How does a binder grip a surface where charged, polar and greasy side chains lie side by side? Burying the greasy ones is favorable, but each polar group covered along with them gives up water and may need a new partner. A helix-rich site on a YCII-related domain-containing protein from the Rhizobium/Agrobacterium group poses this problem, and the binder here is a nanobody. Nothing is measured: all structures are computed, and all binding outcomes are inferred from them.

The target sequence is: MLAIRFALSDPAKADERNALVDEHKAHLRSGHVSILQSGPINDASGVYCGGVVVASVGSMDEMRQFSERDPFVMHGVYSSVSIYEWRPTISNRD

The starting nanobody is: QVKLQESGGGLVQPGESLTLSCAVSVRVSDIWLLGWYRQAPGKQREMVASIYKSGSTAYLDSVKGRFTVSRDNTKNTVKLQMNSLKPEDTAIYYCNAYDYSSSKGEDYWGQGTQVTVSS

Modelled complex:
């Protein structure tokens, strides 16, 4: 199944984000889940406000466990985290 | 398999200091994330301090400036220096190792050591 994690960054935690960004990237590349896509998101004004991860998982609990060990989640860089099953019905290519 | 054993807990007065120590059965420099959690009665376990393989550290906001996590690669230990202790720091403290030895990552926990700060 596919899962999506939508996360919003706390602007008051920018120093913590800068200190932990390498650890965050290492977690995303660790192979805990099979990441299909990951990237930052911007608000409507084009300002960075968080990140999205789309992953192939065996269960939604696997996605939650992956997220709980993300340095940005563990240390409050992300102030809001939402996890959903992702069921794409329209795709441009295979 | 990583085995962890905490020591150094006890009963102290407010404002005093304690040092917790955690003996680790493998090289601490090889582990992705080592740290300390605590659990007070009726509360959820919370992360207190973490040290990454890189040496980067992170702390719970309420302990910043009072607690310091470190590792000793020679003795294969993780330490938590706890200064200016307060009654709200009373809890069982657990050593944790989190490692990517498999693709899913694995958690290892010690059995805990009690810290009591009298009111």
């Amino acid at each position: 199944m596919l899962a999506i994690r939508f996360a919003l960054s706390d602007p008051a935690k920018a120093d913590e984000r800068n200190a932990l960004v390498d650890e965050h990237k290492a977690h995303l590349r660790s192979g805990h889940v099979s990441i299909l896509q990951s990237g930052p998101i911007n608000d409507a004004s084009g300002v960075y406000c968080g990140g999205v991860v789309v992953a192939s998982v065996g269960s939604m609990d696997e996605m939650r466990q992956f997220s709980e060990r993300d340095p940005f989640v563990m240390h409050g860089v992300y102030s809001s985290v939402s996890i959903y099953e992702w069921r794409p019905t329209i795709s441009n290519r295979d | 398999q990583v085995k962890l054993q905490e020591s150094g807990g006890g009963l102290v007065q407010p404002g005093e200091s304690l040092t917790l120590s955690c003996a680790v059965s493998v090289r601490v420099s090889d582990i992705w994330l080592l740290g300390w959690y605590r659990q007070a009665p009726g509360k959820q376990r919370e992360m207190v301090a973490s040290i990454y393989k890189s040496g980067s550290t992170a702390y719970l906001d309420s302990v910043k400036g009072r607690f310091t996590v470190s590792r000793d690669n020679t003795k294969n230990t993780v330490k938590l220096q706890m200064n200016s202790l307060k009654p709200e720091d009373t809890a069982i403290y657990y050593c944790n190792a989190y490692d990517y030895s498999s693709s899913k990552g694995e958690d290892y926990w010690g059995q805990g050591t009690q810290v009591t700060v009298s009111s």

Residues are numbered sequentially along each chain, without an antibody numbering scheme. Each mutant carries one replacement and is compared with the reference, the best design up to that point.

What does S50Y do in CDR2, where the binder's Ser50 only grazes the target's His75? Predicted affinity falls sharply. The mutant cannot be placed on the target with confidence, so its contacts are unknown, but there may be too little room for an aromatic ring.

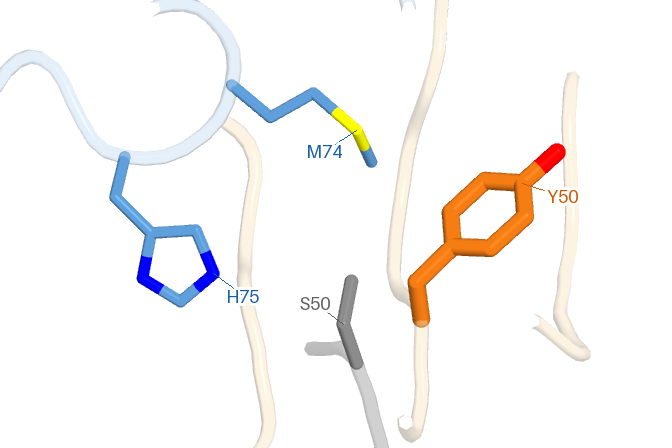
S50Y near the target's Met74 and His75, with the old side chain in gray, the new one in orange and target residues in blue. Throughout, dashed lines are the polar contacts of just the one model drawn; the discussion ignores those that don't recur across predictions.

Does S101P matter, given that Ser101 in CDR3 makes no lasting contact with the target? It is expected to hurt. Proline makes no lasting contact either, and the backbone hydrogen bond from the binder's Gly105 to the target's His32 disappears. Proline restricts the backbone and may bend the loop away from that partner.

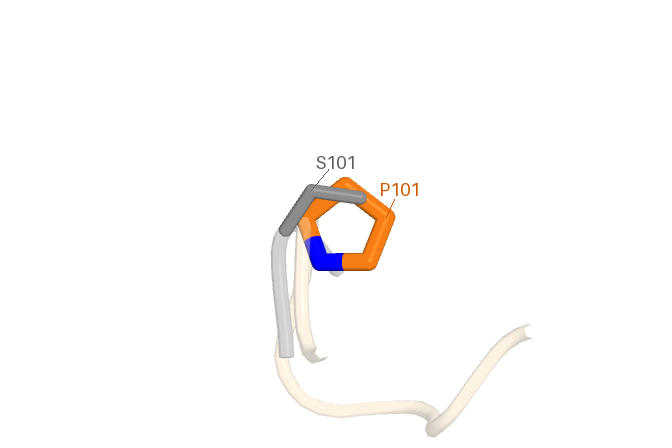
S101P, with no target residue close enough to be drawn.

How does S50I fare, putting a branched hydrocarbon where serine brushes the target's His75? The predicted effect is strongly negative, and no reliable binding arrangement emerges. Isoleucine and tyrosine differ in chemistry but both exceed serine in size, which suggests a tight space.

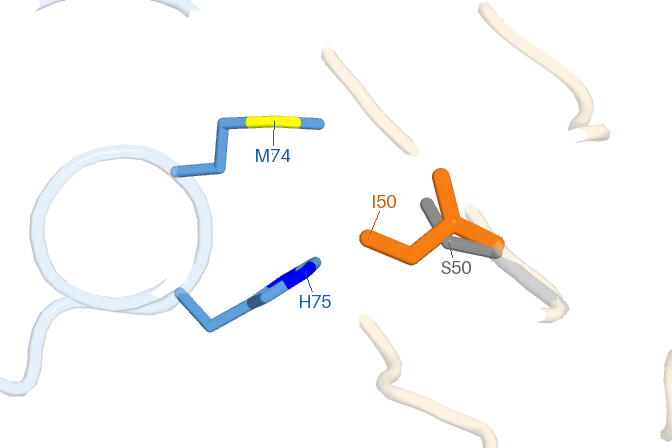
S50I laid onto the earlier design's pose, beside the target's Met74 and His75.

What follows from Y98W, at a CDR3 tyrosine that rests against the target's Arg69? The mutant ranks far worse, and its position on the target is uncertain. Tryptophan often pairs well with arginine, but its double ring may not fit here.

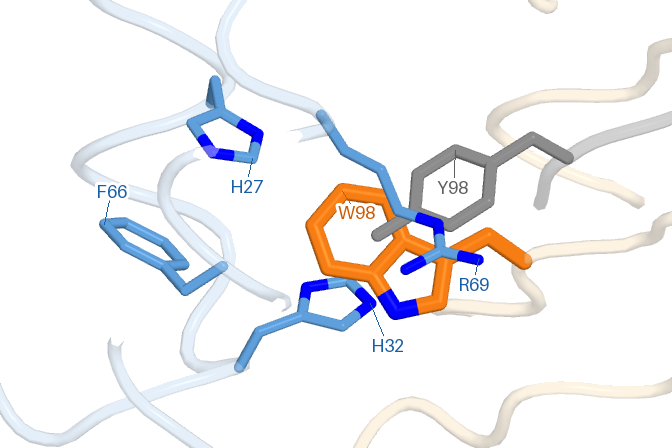
Y98W among the target's His27, His32, Phe66 and Arg69.

And Y100P, where the binder's Tyr100 hydrogen-bonds to the target's His27 and lies against Ser30 and His32? This replacement is predicted to be harmful. Proline keeps only the Ser30 contact, and the binder's Gly105 again loses its bond to His32. Both the missing side chain and a stiffer loop could contribute.

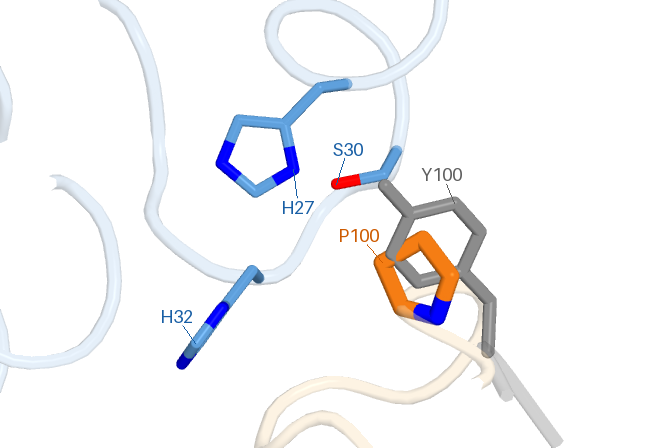
Y100P with the target's His27, Ser30 and His32.

What about K104H in CDR3, where Lys104 hydrogen-bonds through its backbone to the target's His32? Predicted affinity stays about level, and the reference stands. The new histidine only skims His32, so neither that bond nor the lysine's charge appears essential.

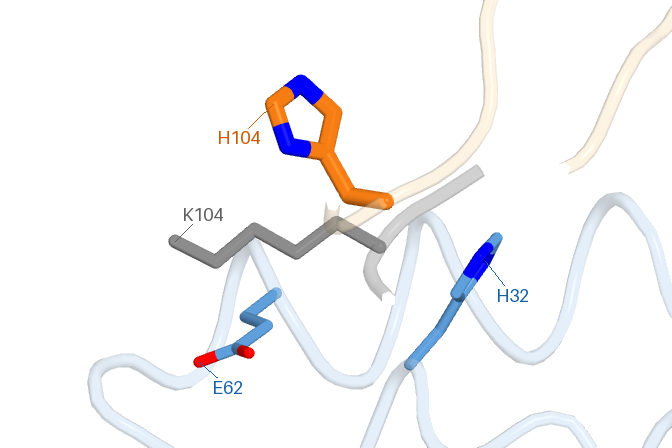
K104H near the target's His32 and Glu62.

How does Y52L play out in CDR2? The binder's Tyr52 nestles against the target's Leu20, Glu23, Pro71 and His75, and also hydrogen-bonds to His75. The replacement is expected to hurt badly, and the mutant has no dependable modelled fit. Leucine is greasy but offers neither a flat ring nor a hydroxyl, and either could matter.

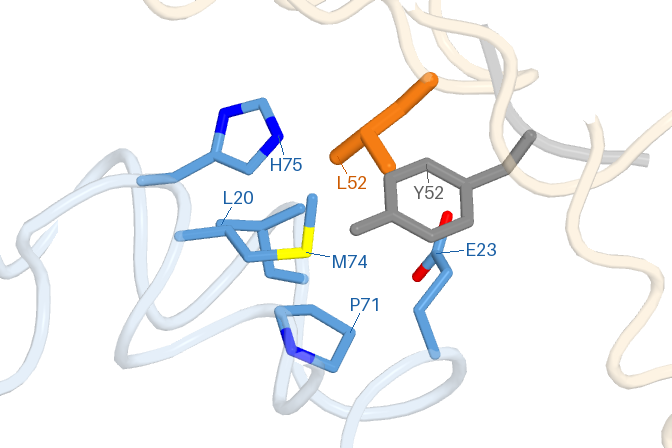
Y52L amid the target's Leu20, Glu23, Pro71, Met74 and His75.

What happens with Y98L, which trades the ring lying on the target's Arg69 for a smaller, nonaromatic side chain? It is predicted to be harmless but no real gain, so Tyr98 stays. Leucine still meets Arg69, although the binder loses hydrogen bonds from Tyr37 to Arg69 and from Gly105 to His32, along with Tyr100's contact with Ser30. An aromatic ring seems optional at position 98.

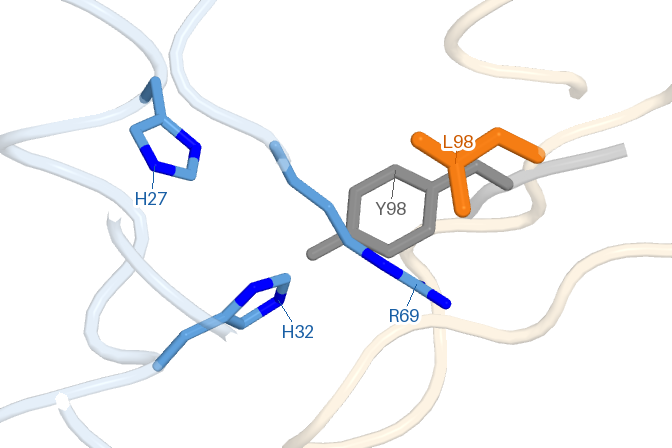
Y98L with the target's His27, His32 and Arg69.

What comes of Y52F, which keeps the ring set among the target's Leu20, Glu23, Pro71 and His75 but removes its hydroxyl? Predicted affinity drops steeply, and again the complex cannot be modelled with confidence. Since only the hydroxyl differs, its hydrogen bond to His75 is probably central, which would also explain the leucine result.

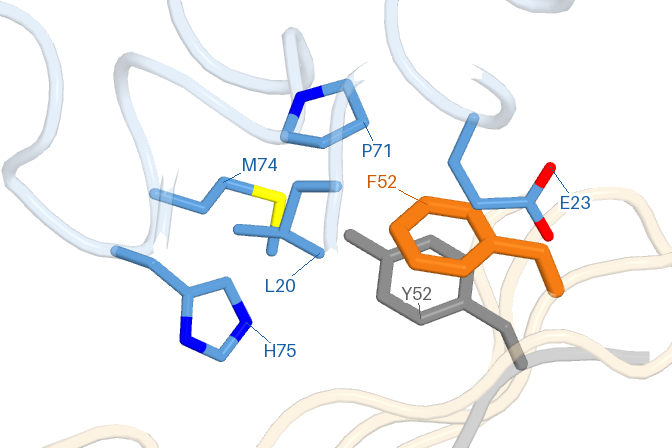
Y52F amid the target's Leu20, Glu23, Pro71, Met74 and His75.

How does A58H compare, at a CDR2 alanine that sits against the target's His75? It ranks worse. The new histidine reaches both Leu20 and His75, but the binder's Tyr52 loses touch with Leu20 and its Ser56 no longer bonds to Glu23. The larger side chain seems to gain contact by unsettling its neighbors.

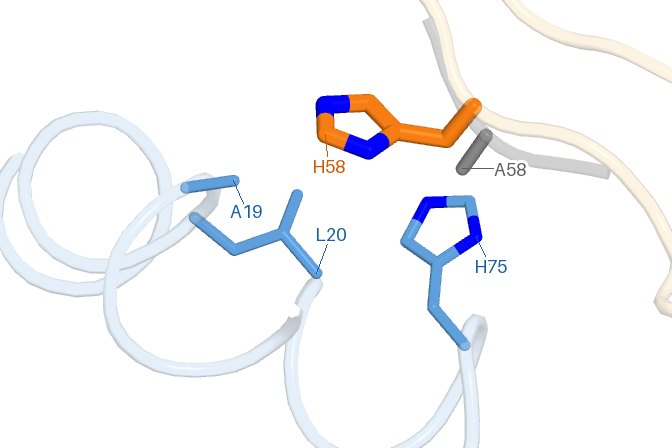
A58H beside the target's Ala19, Leu20 and His75.

What is the effect of S56V, at the CDR2 serine that hydrogen-bonds to the target's Glu23? It is expected to help, and this mutant becomes the reference. Valine leans against Glu23 instead of bonding to it. An exposed hydrogen bond competes with water and may be worth less than a snug nonpolar contact with the glutamate's carbon chain.

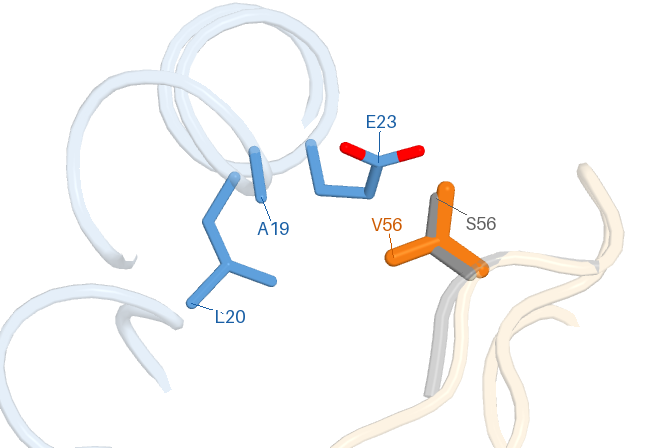
S56V near the target's Ala19, Leu20 and Glu23.

What does V56Y bring, swapping the valine that lies on the target's Glu23 for a ring? The predicted effect is large and negative, so valine remains. Tyrosine contacts Ala19 and Leu20 instead of Glu23, suggesting that it is too long for the spot valine fills.

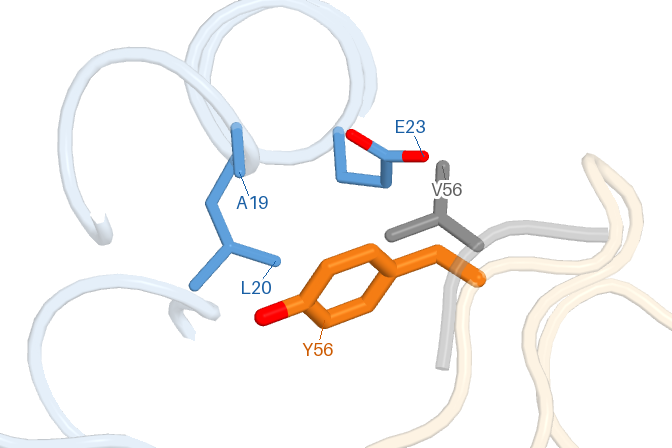
V56Y near the target's Ala19, Leu20 and Glu23.

Where does L33N lead in CDR1, with the binder's Leu33 pressed against the target's Met74? Predicted affinity rises, and the new reference carries both S56V and L33N. Asparagine only brushes Arg69 and Met74, and a backbone hydrogen bond between the binder's Ser103 and the target's His32 is lost. The contacts do not explain the gain.

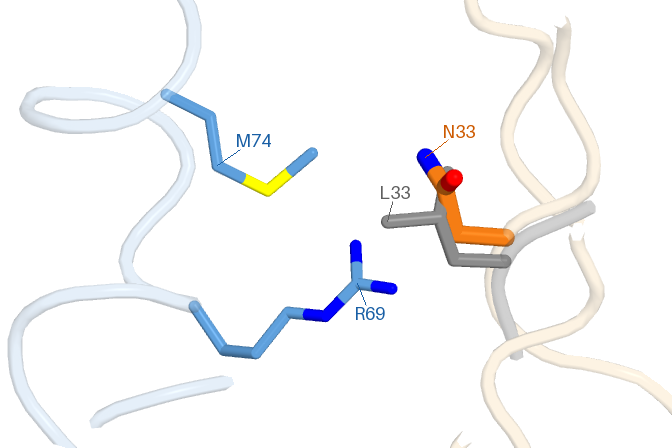
L33N with the target's Arg69 and Met74.

What of N33E, which puts a negative charge where asparagine lightly touches the target's Arg69 and Met74? The replacement is predicted to be harmful, and Asn33 is kept. Glutamate forms a salt bridge with Arg69 and lies against Met74, while the binder's Ala58 gains contact with Leu20. Stripping water from a charge beside methionine may cost more than the bridge repays.

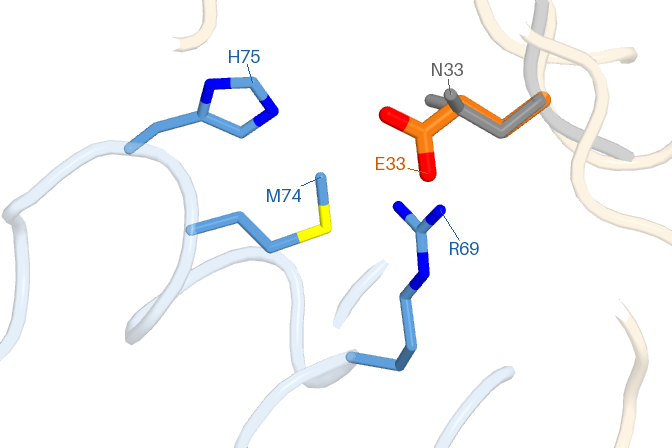
N33E with the target's Arg69, Met74 and His75.

How does K104H behave in this reference, where the binder's Lys104 just grazes the target's His32 and Glu62? The mutant ranks about the same and is not carried forward. Histidine makes only glancing contact with His32, as befits a position at the rim of the interface.

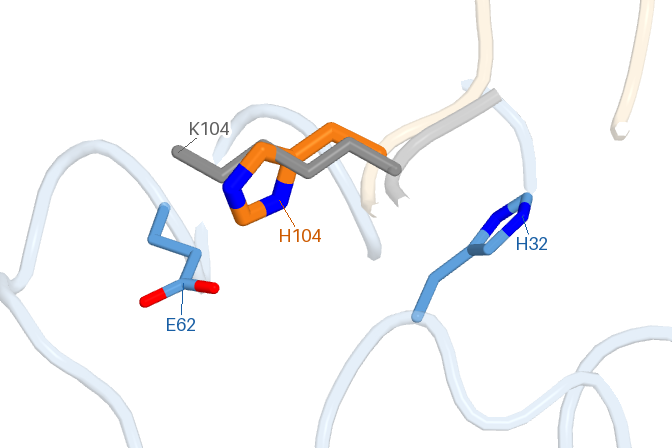
K104H near the target's His32 and Glu62.

What does A58S do, adding a hydroxyl to the alanine that touches the target's His75? It ranks much worse. Serine keeps that contact and even hydrogen-bonds to His75, so the contacts give no clear reason. Perhaps a polar group here competes with the binder's Tyr52 for the same histidine.

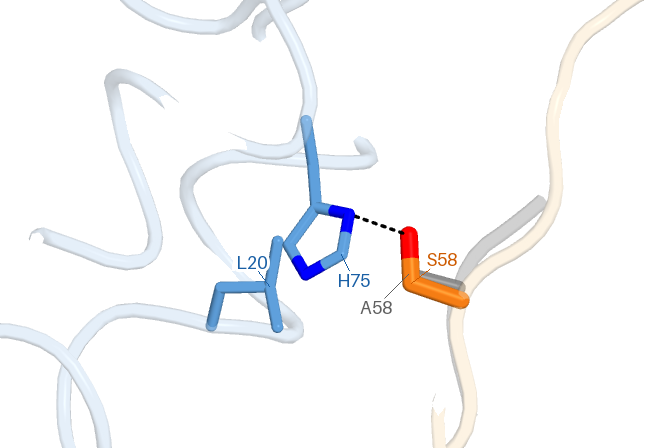
A58S beside the target's Leu20 and His75.

And how does Y98R fare, replacing the tyrosine that lies along the target's Arg69? Predicted affinity falls a long way, and no trustworthy complex is obtained. Repulsion between the two arginines is a likely cause, and arginine's length may add crowding.

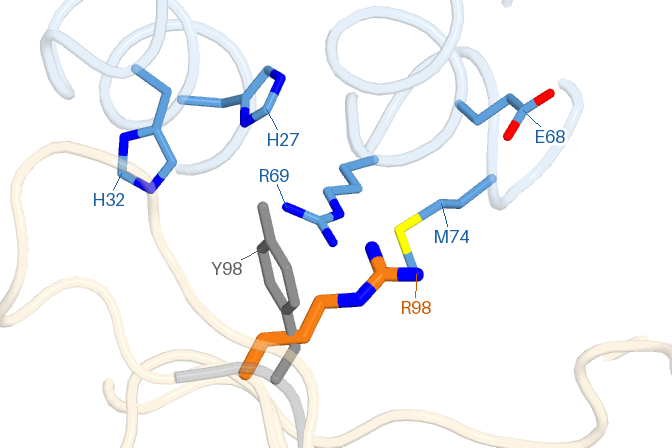
Y98R among the target's His27, His32, Glu68, Arg69 and Met74.

The best design overall carries L33N and S56V. It ranks better than the start, and its interface is predicted with moderate confidence.

Its sequence is: QVKLQESGGGLVQPGESLTLSCAVSVRVSDIWNLGWYRQAPGKQREMVASIYKSGVTAYLDSVKGRFTVSRDNTKNTVKLQMNSLKPEDTAIYYCNAYDYSSSKGEDYWGQGTQVTVSS

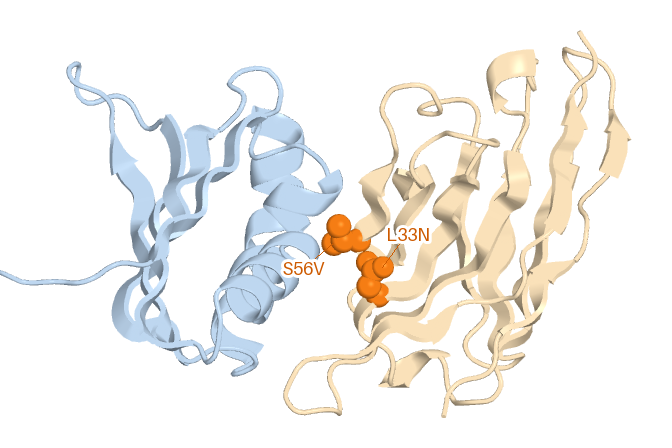
The whole final complex, with the target in pale blue, the binder in pale orange and the side chains that differ from the start as orange spheres.

What, then, does this target want? Around its Leu20, Glu23, Pro71 and His75, the predictions favor a tyrosine at binder position 52, hydroxyl included, with small neighbors: serine at 50, alanine at 58 and compact, nonpolar valine at 56. The binder's Trp32 and Ser54 also meet Glu23, and its Asp61 and Lys64 pair with the target's Lys13 and Glu16, though none of these is varied.

The target's Arg69 takes hydrogen bonds from the binder's Tyr37 and Asn96 and a salt bridge from Asp107. Beside it, the predictions favor an uncharged side chain of moderate size at 98, tyrosine or leucine, and asparagine over leucine or glutamate at 33. Toward the target's His27, Ser30 and His32, they favor keeping Tyr100 and a CDR3 backbone able to reach His32, while position 104 accepts lysine or histidine.

They disfavor bulk at 50, 56 and 58, a hydroxyl at 58, tryptophan or arginine at 98, and proline at 100 or 101. An added hydrogen bond or salt bridge is not, by itself, a sign of higher predicted affinity here.